User: The target is an acyltransferase from Bacteroidota.

Target sequence: MNFKIGKGSSIHLGCHFNSPGLFSIKENSTINQFCHIDNRGGIEIGSNVSISPKVSLITASHDLNDEGARGLTGAIIIEDYVFIGYNALVLKSCTLKTGSVLGAMSLLTSSTEPYGIYFGAPAALKKIRNKNISYSGSYKRLFH

Starting minibinder sequence: PPPPWHIDVSPDPGSNASDDESNFSFTLSASVDADGDDDDEAIVEEFNRALFAAIRRAMREARRQ

Backbone model:
């Protein structure tokens, strides 16, 4: 089994997982309460990621009756400094690239651009963040 | 002294760990607080060993009919 949680990271109450492996989260990242982490297709989460409550990360098509016996899988990769808003849904084979934001209750069906702000169902790029958001002072000082 | 981590793993109701693991699911909460000095890597490694053991225990519980 490959199921790893890095330094300073936490997974809060009520999070559900569908595989004993195929999961990693690096440093100083948080998965908040009541998320569904369907990791059957693999999930990799970087550092300084914030995942809000009730987010669903779905790496497989739900295969009860209507999608072949084994279904389709595709990994989800969440790069550093990503923020995912409350009750958002991320589908298989998506990469949320560094610094991007997925808005609350949004449905992501394809990968983001770095520092892109995405909203809607399906989510669409609305704005590009200022790439200097990670420079010294603002983010680190909030944690000291 | 208590360990600098928290692990809680339970199999979900109705889950089982059959040979193909297709029906196994579990609830997890966990954290590892290793913002100390040079033994951070050892603490994280010990935590991940404990985490592995906790997940294995949940799989055994799910297989009990």

All structures and binding effects discussed here are predicted by computer rather than measured in a laboratory.

What happens with the binder swaps F24Y, F26E, A30I and I55V?

Expert: The predicted effect is strongly negative, and the variant cannot be placed reliably on the target. In the starting binder, F26 rests against the target's F3, F17, S19 and P20, with binder I55 also covering F3 and P20. Putting a charged glutamate into this largely nonpolar patch is a likely cause, though the other swaps may contribute.

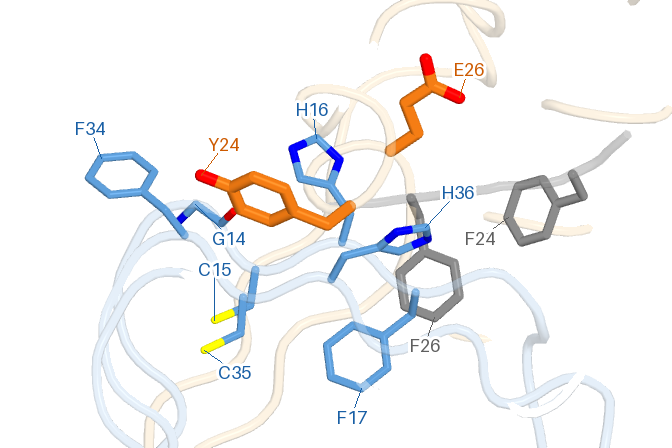
F26E and F24Y, overlaid on the earlier pose near target H16, F17 and F34, with old side chains gray, new ones orange and target residues blue. In every panel, a dashed line is a polar contact in that particular model; the text follows the consensus of the predictions, so the two can differ.

User: What about F24M, L28M, S31A and M59V?

Expert: This step comes out far behind in the prediction, with no dependable binding arrangement. Binder L28 normally sits among target F3, I11 and F17, while binder M59 reaches target P20. A more flexible methionine at 28 and a shorter valine at 59 may loosen this hydrophobic fit.

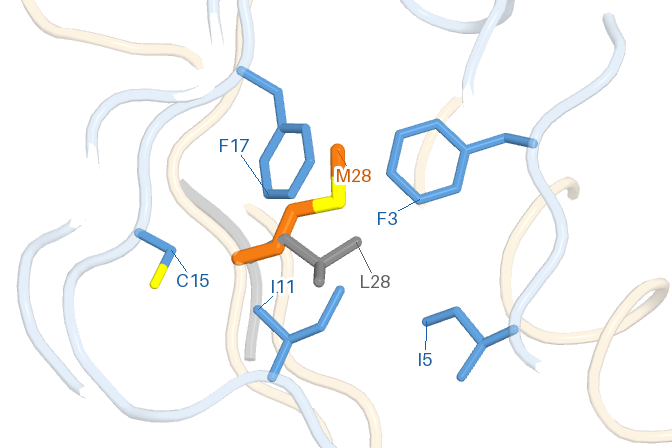
L28M, superimposed on the earlier pose, among target F3, I5, I11, C15 and F17.

User: And L28I, S31R, F52W and R56G?

Expert: That variant is predicted to bind more weakly. Binder I28 keeps target F3 and F17 but loses I11, and W52 gives up the contact F52 has with target M1. Binder R31 still meets target S10, and G56 drops only a marginal contact. Elsewhere, binder S29 leaves target H12, while F24 gains a backbone hydrogen bond to target N18. The lost packing seems to outweigh that gain.

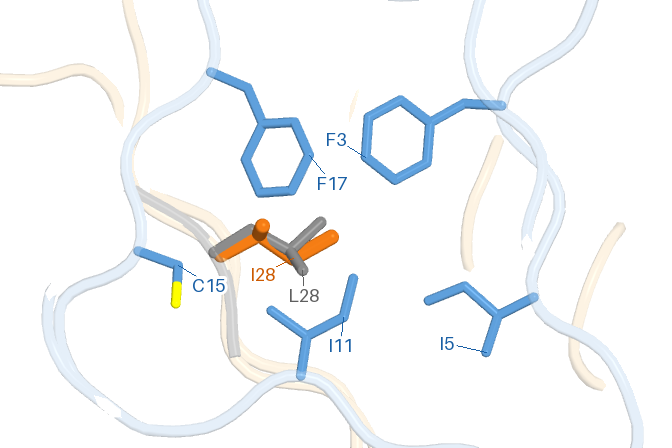
L28I beside target F3, I5, I11, C15 and F17.

User: How do D12S, S25R, A30V and L51V fare?

Expert: They are expected to reduce affinity sharply, and the complex becomes uncertain. In the baseline, binder D12 hydrogen-bonds to target H16, and binder L51 reaches from the helix to target F3 and I5. Shortening both side chains could weaken these contacts, but neither swap is tested alone.

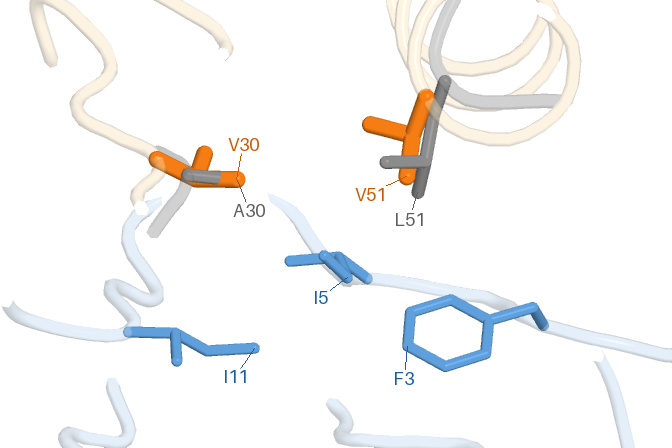
A30V and L51V with target F3, I5 and I11.

User: What do F26A and F47L do?

Expert: The pair is predicted to be very damaging, leaving no trustworthy placement. Two binder rings disappear: F26, on the second strand beside target F3 and F17, and F47, on the helix against target I5. The smaller replacements probably leave too much of this hydrophobic surface uncovered.

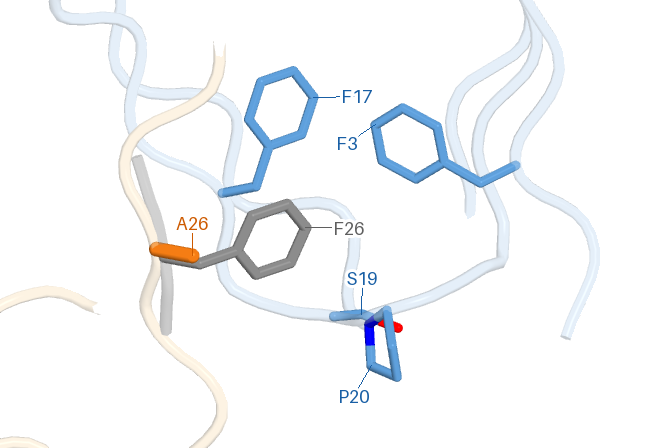
F26A next to target F3, F17, S19 and P20.

User: What about E21Y, F24L, S29N and I55V?

Expert: The predicted effect is negative. New hydrogen bonds join the backbones of binder Y21 and L24 to target R40 and N18, respectively, and binder N29 to the backbone of target I11. However, binder V55 retains only target P20, losing M1 and F3, and binder L28 and F52 lose target I11 and M1. Extra polar contacts apparently do not repay the missing hydrophobic ones.

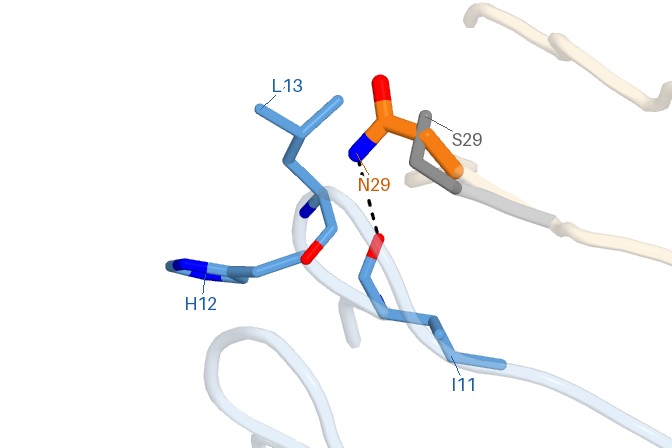
S29N alongside target I11, H12 and L13.

User: Suppose the swaps are D12Y, V32E, N48Y and I55M.

Expert: Binding is predicted to be much weaker, and no clear docking position emerges. Binder D12 and N48 originally hydrogen-bond to target H16 and the backbone of target I5. Bulky tyrosines are unlikely to reproduce the geometry of those short polar side chains, which may be part of the problem.

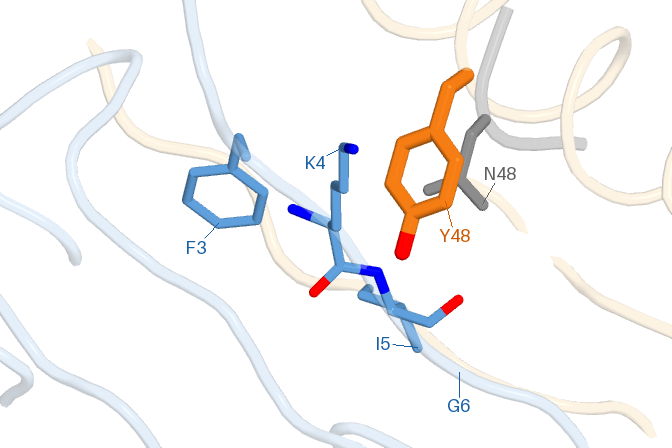
N48Y, laid onto the earlier pose, near target F3, K4, I5 and G6.

User: How about V32L with R56E?

Expert: These are predicted to be tolerated, with about the same result as the baseline. Binder L32 preserves the backbone hydrogen bonds to target G8 and S9 and adds contact with target G6 and K7. Meanwhile, binder N48 loses its bond to target I5, and position 56 no longer grazes target M1. Gains and losses may cancel, and the starting design remains the baseline.

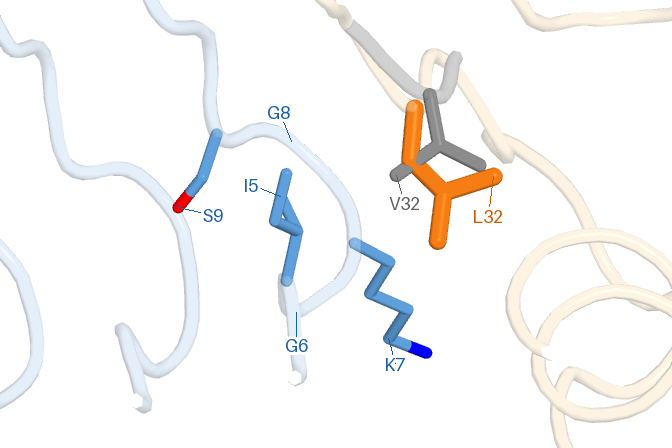
V32L beside the target stretch from I5 to S9.

User: What is the result of D12Q, S22M, A34L and L51M?

Expert: A large loss of affinity is expected, and the binder's position is unreliable. The swaps alter binder D12, which bonds to target H16, A34 beside target K7, L51 over target F3 and I5, and S22, which only brushes target R40. The longer replacements may fit poorly, but their effects cannot be separated.

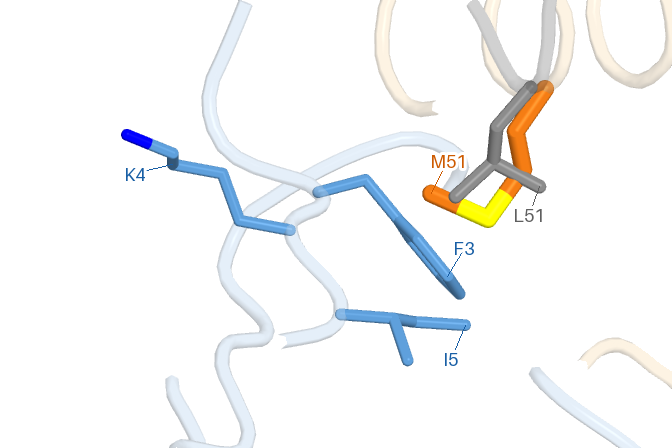
L51M near target F3, K4 and I5.

User: What follows from A34P and E41D?

Expert: This step comes out ahead in the prediction, and both swaps join the baseline. Binder P34 lies against target K7 just as alanine does, position 41 on the helix has no steady contact either way, and binder L28 loses target I11. The contacts do not explain the gain. Proline restricts backbone motion, so it might steady the loop after the second strand.

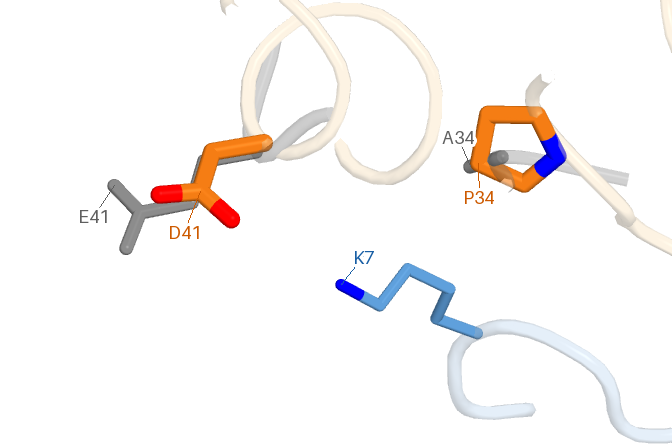
A34P and E41D shown with target K7.

User: And S25V with S31Y?

Expert: This variant is predicted to bind far more weakly than the new baseline. Binder V25 only skims target F17 and N18, and binder Y31 rests on target S10, just as the serines do, so the contacts offer no explanation. One or both sites may prefer a small polar side chain.

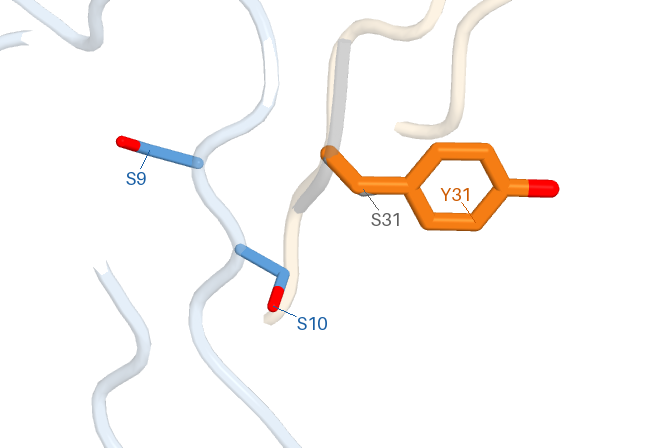
S31Y beside target S9 and S10.

User: How do N23R, F24R, S31Q and V44I compare?

Expert: They fall far behind in the prediction. Binder F24 lies against target P20 in the current baseline, whereas R24 merely grazes target F17 and N18. Binder R23 makes no lasting contact, and Q31 and I44 keep target S10 and K7, respectively. Losing the ring may matter, as may adding two positive charges to a loop near target R40.

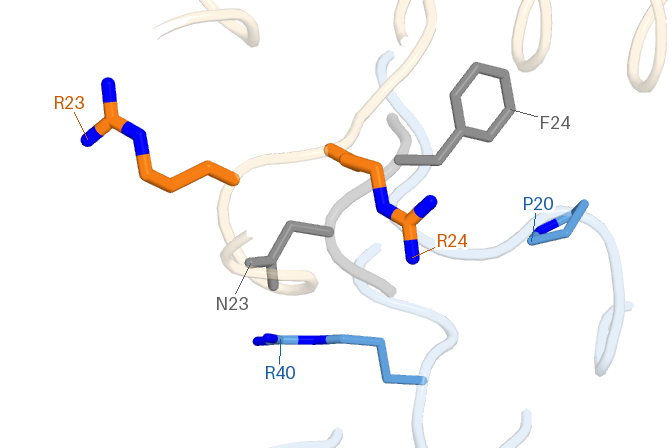
F24R and N23R with target P20 and R40.

User: What about W5Y, F52N, R56E and R60E?

Expert: The set is expected to enhance affinity, and all four swaps are carried forward. On the binder helix, F52 touches target M1, while N52 instead meets target N2 and F3 and hydrogen-bonds to the F3 backbone. Binder L28 also regains target I11. Binder E56 just brushes target M1, and Y5 and E60 have no steady contact. A small amide suits an exposed backbone, making N52 a plausible contributor, though it is not tested alone.

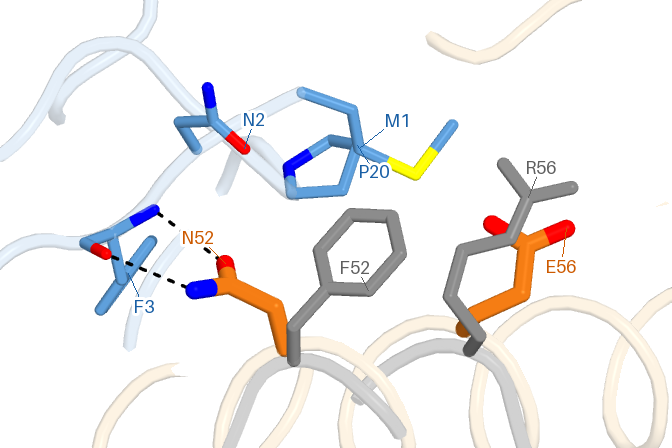
F52N and R56E near target M1, N2, F3 and P20.

User: What do E21P and A50R do?

Expert: The predicted effect is roughly neutral, so the baseline stays. Binder P21 gives up only faint loop contacts with target N18 and P20, and helix position 50 has no lasting contact before or after. Neither site appears to contribute much to the interface.

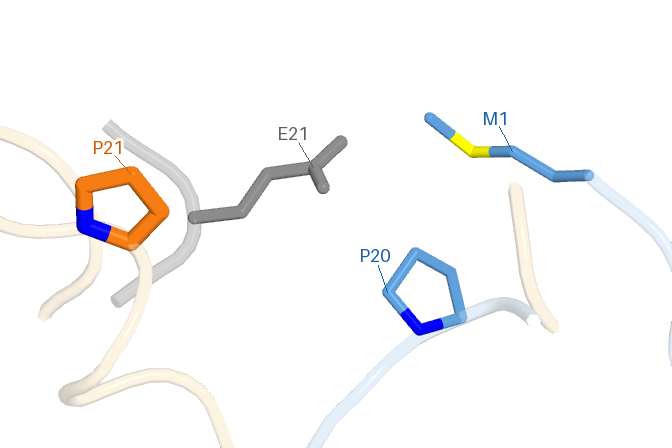
E21P shown with target M1 and P20.

User: And N52W with I55L?

Expert: The pair is predicted to be damaging. Binder W52 still hydrogen-bonds to the backbone of target F3, but trades packing against N2 and F3 for M1. Binder L55 keeps target F3 while exchanging P20 for M1, and binder N48 loses its bond to target I5. The larger ring and different branching may shift the helix, with M1 a poor substitute for the lost contacts.

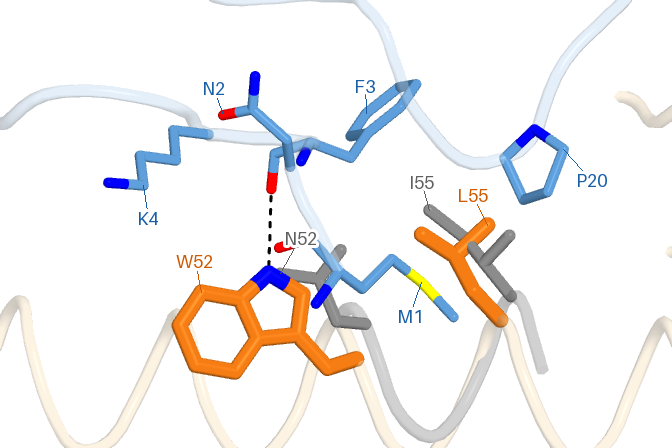
N52W and I55L beside target M1, N2, F3, K4 and P20.

User: How about A17P, D19V, E21P and D33H?

Expert: This variant is predicted to bind more tightly and becomes the baseline. Binder D33, just past the second strand, hardly reaches target G8, whereas H33 lies against it and hydrogen-bonds to target S10. Binder P17, V19 and P21 make no steady contact, yet the nearby backbones of S22 and F24 gain hydrogen bonds to target R40 and N18. Both the polar histidine ring and a stiffer loop could help.

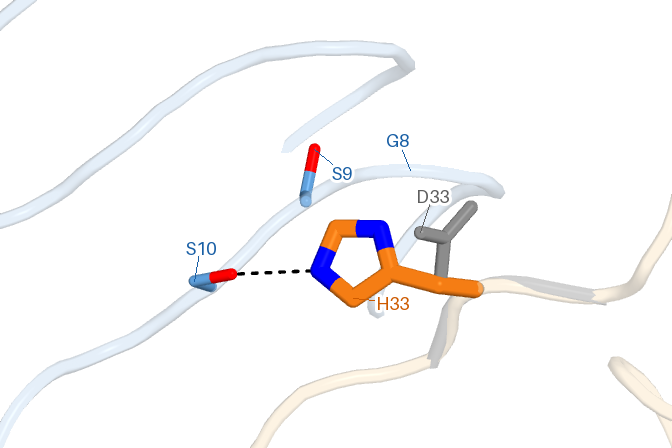
D33H alongside target G8, S9 and S10.

User: What happens with S29G and P34A?

Expert: The prediction is strongly negative. Binder G29 loses target H12 and only skims L13. Binder A34, replacing the proline against target K7, forms backbone bonds with target G8 and S9, the partners of binder V32 in the baseline. Binder S31 now reaches target H12, suggesting that the strand has slipped, and the loop bonds to target R40 and N18 disappear. Both swaps add backbone flexibility, which may allow this shift.

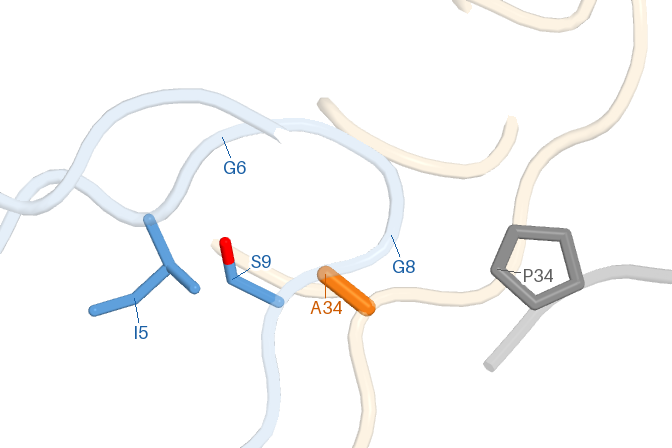
P34A near target I5, G6, G8 and S9, with the old binder overlaid on the new pose.

User: Suppose the swaps are F24Y, S25G, F47D and L51I.

Expert: Affinity is expected to drop steeply, and no convincing complex forms. Binder F47 and L51 both cover target I5 in the baseline, a poor setting for a charged aspartate. Glycine at 25 might also loosen the loop where the binder F24 backbone bonds to target N18.

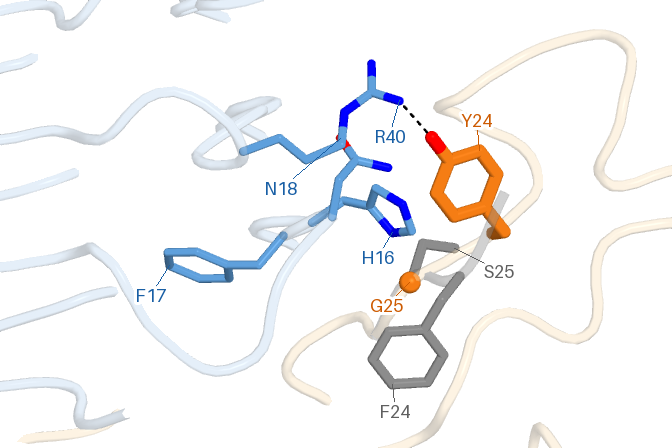
F24Y and S25G with target H16, F17, N18 and R40.

User: And A30P with V44L?

Expert: This step is predicted to be highly damaging, leaving the placement in doubt. Binder A30 pairs backbone to backbone with target I11. Proline lacks a backbone amide hydrogen and fits strands poorly, so it probably disrupts that pairing. Enlarging binder V44, on the helix against target K7, may contribute too.

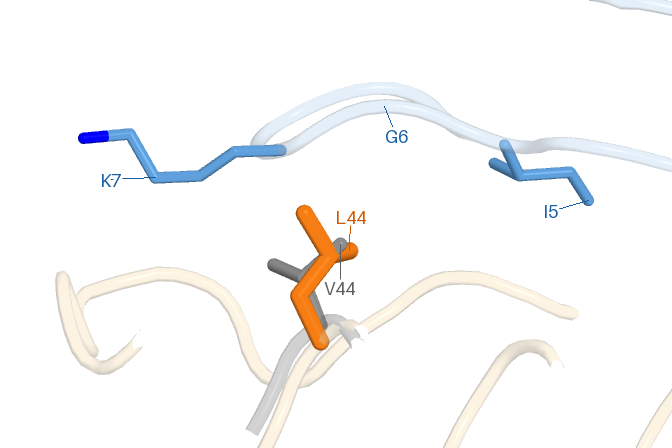
V44L beside target I5, G6 and K7.

User: Which design is best overall?

Expert: It carries W5Y, A17P, D19V, E21P, D33H, A34P, E41D, F52N, R56E and R60E. It comes out far ahead of the start in the prediction, with a confidently modelled interface.

Final sequence: PPPPYHIDVSPDPGSNPSVDPSNFSFTLSASVHPDGDDDDDAIVEEFNRALNAAIERAMEEARRQ

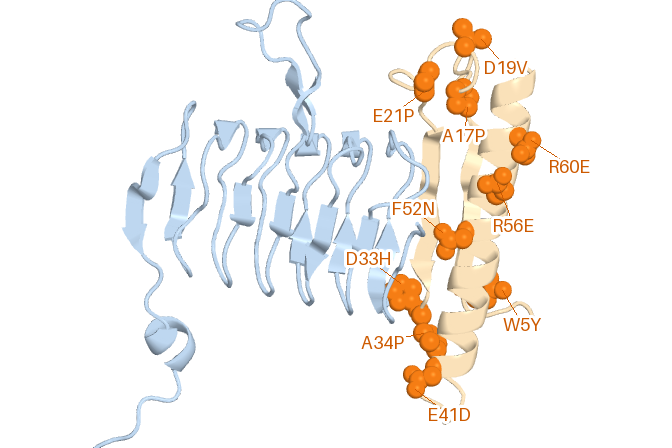
The whole final complex, with the target pale blue, the binder pale orange and side chains that differ from the start as orange spheres.

User: What does this target want from a binder?

Expert: The predictions favor a strand whose backbone, at binder positions 26, 28, 30 and 32, pairs with target F17, C15, I11, S9 and G8. They also favor large hydrophobic side chains, binder F26, L28, F47, L51, I55 and M59, over target F3, I5, I11, F17 and P20.

Around that core, they favor polar partners: binder D12 and T27 for target H16, binder H33 for target S10, binder D40 for a salt bridge with target K7, and the amides of binder N48 and N52 for the target backbone at I5 and F3. Serines at binder 25, 29 and 31 are worth keeping, and loop prolines accompany gains.

Because the swaps come in groups, single-position lessons are inferences. Still, the predictions argue against shrinking or charging the hydrophobic core, putting proline or glycine in the pairing strand, placing tryptophan at binder 52, and trading core packing for peripheral hydrogen bonds.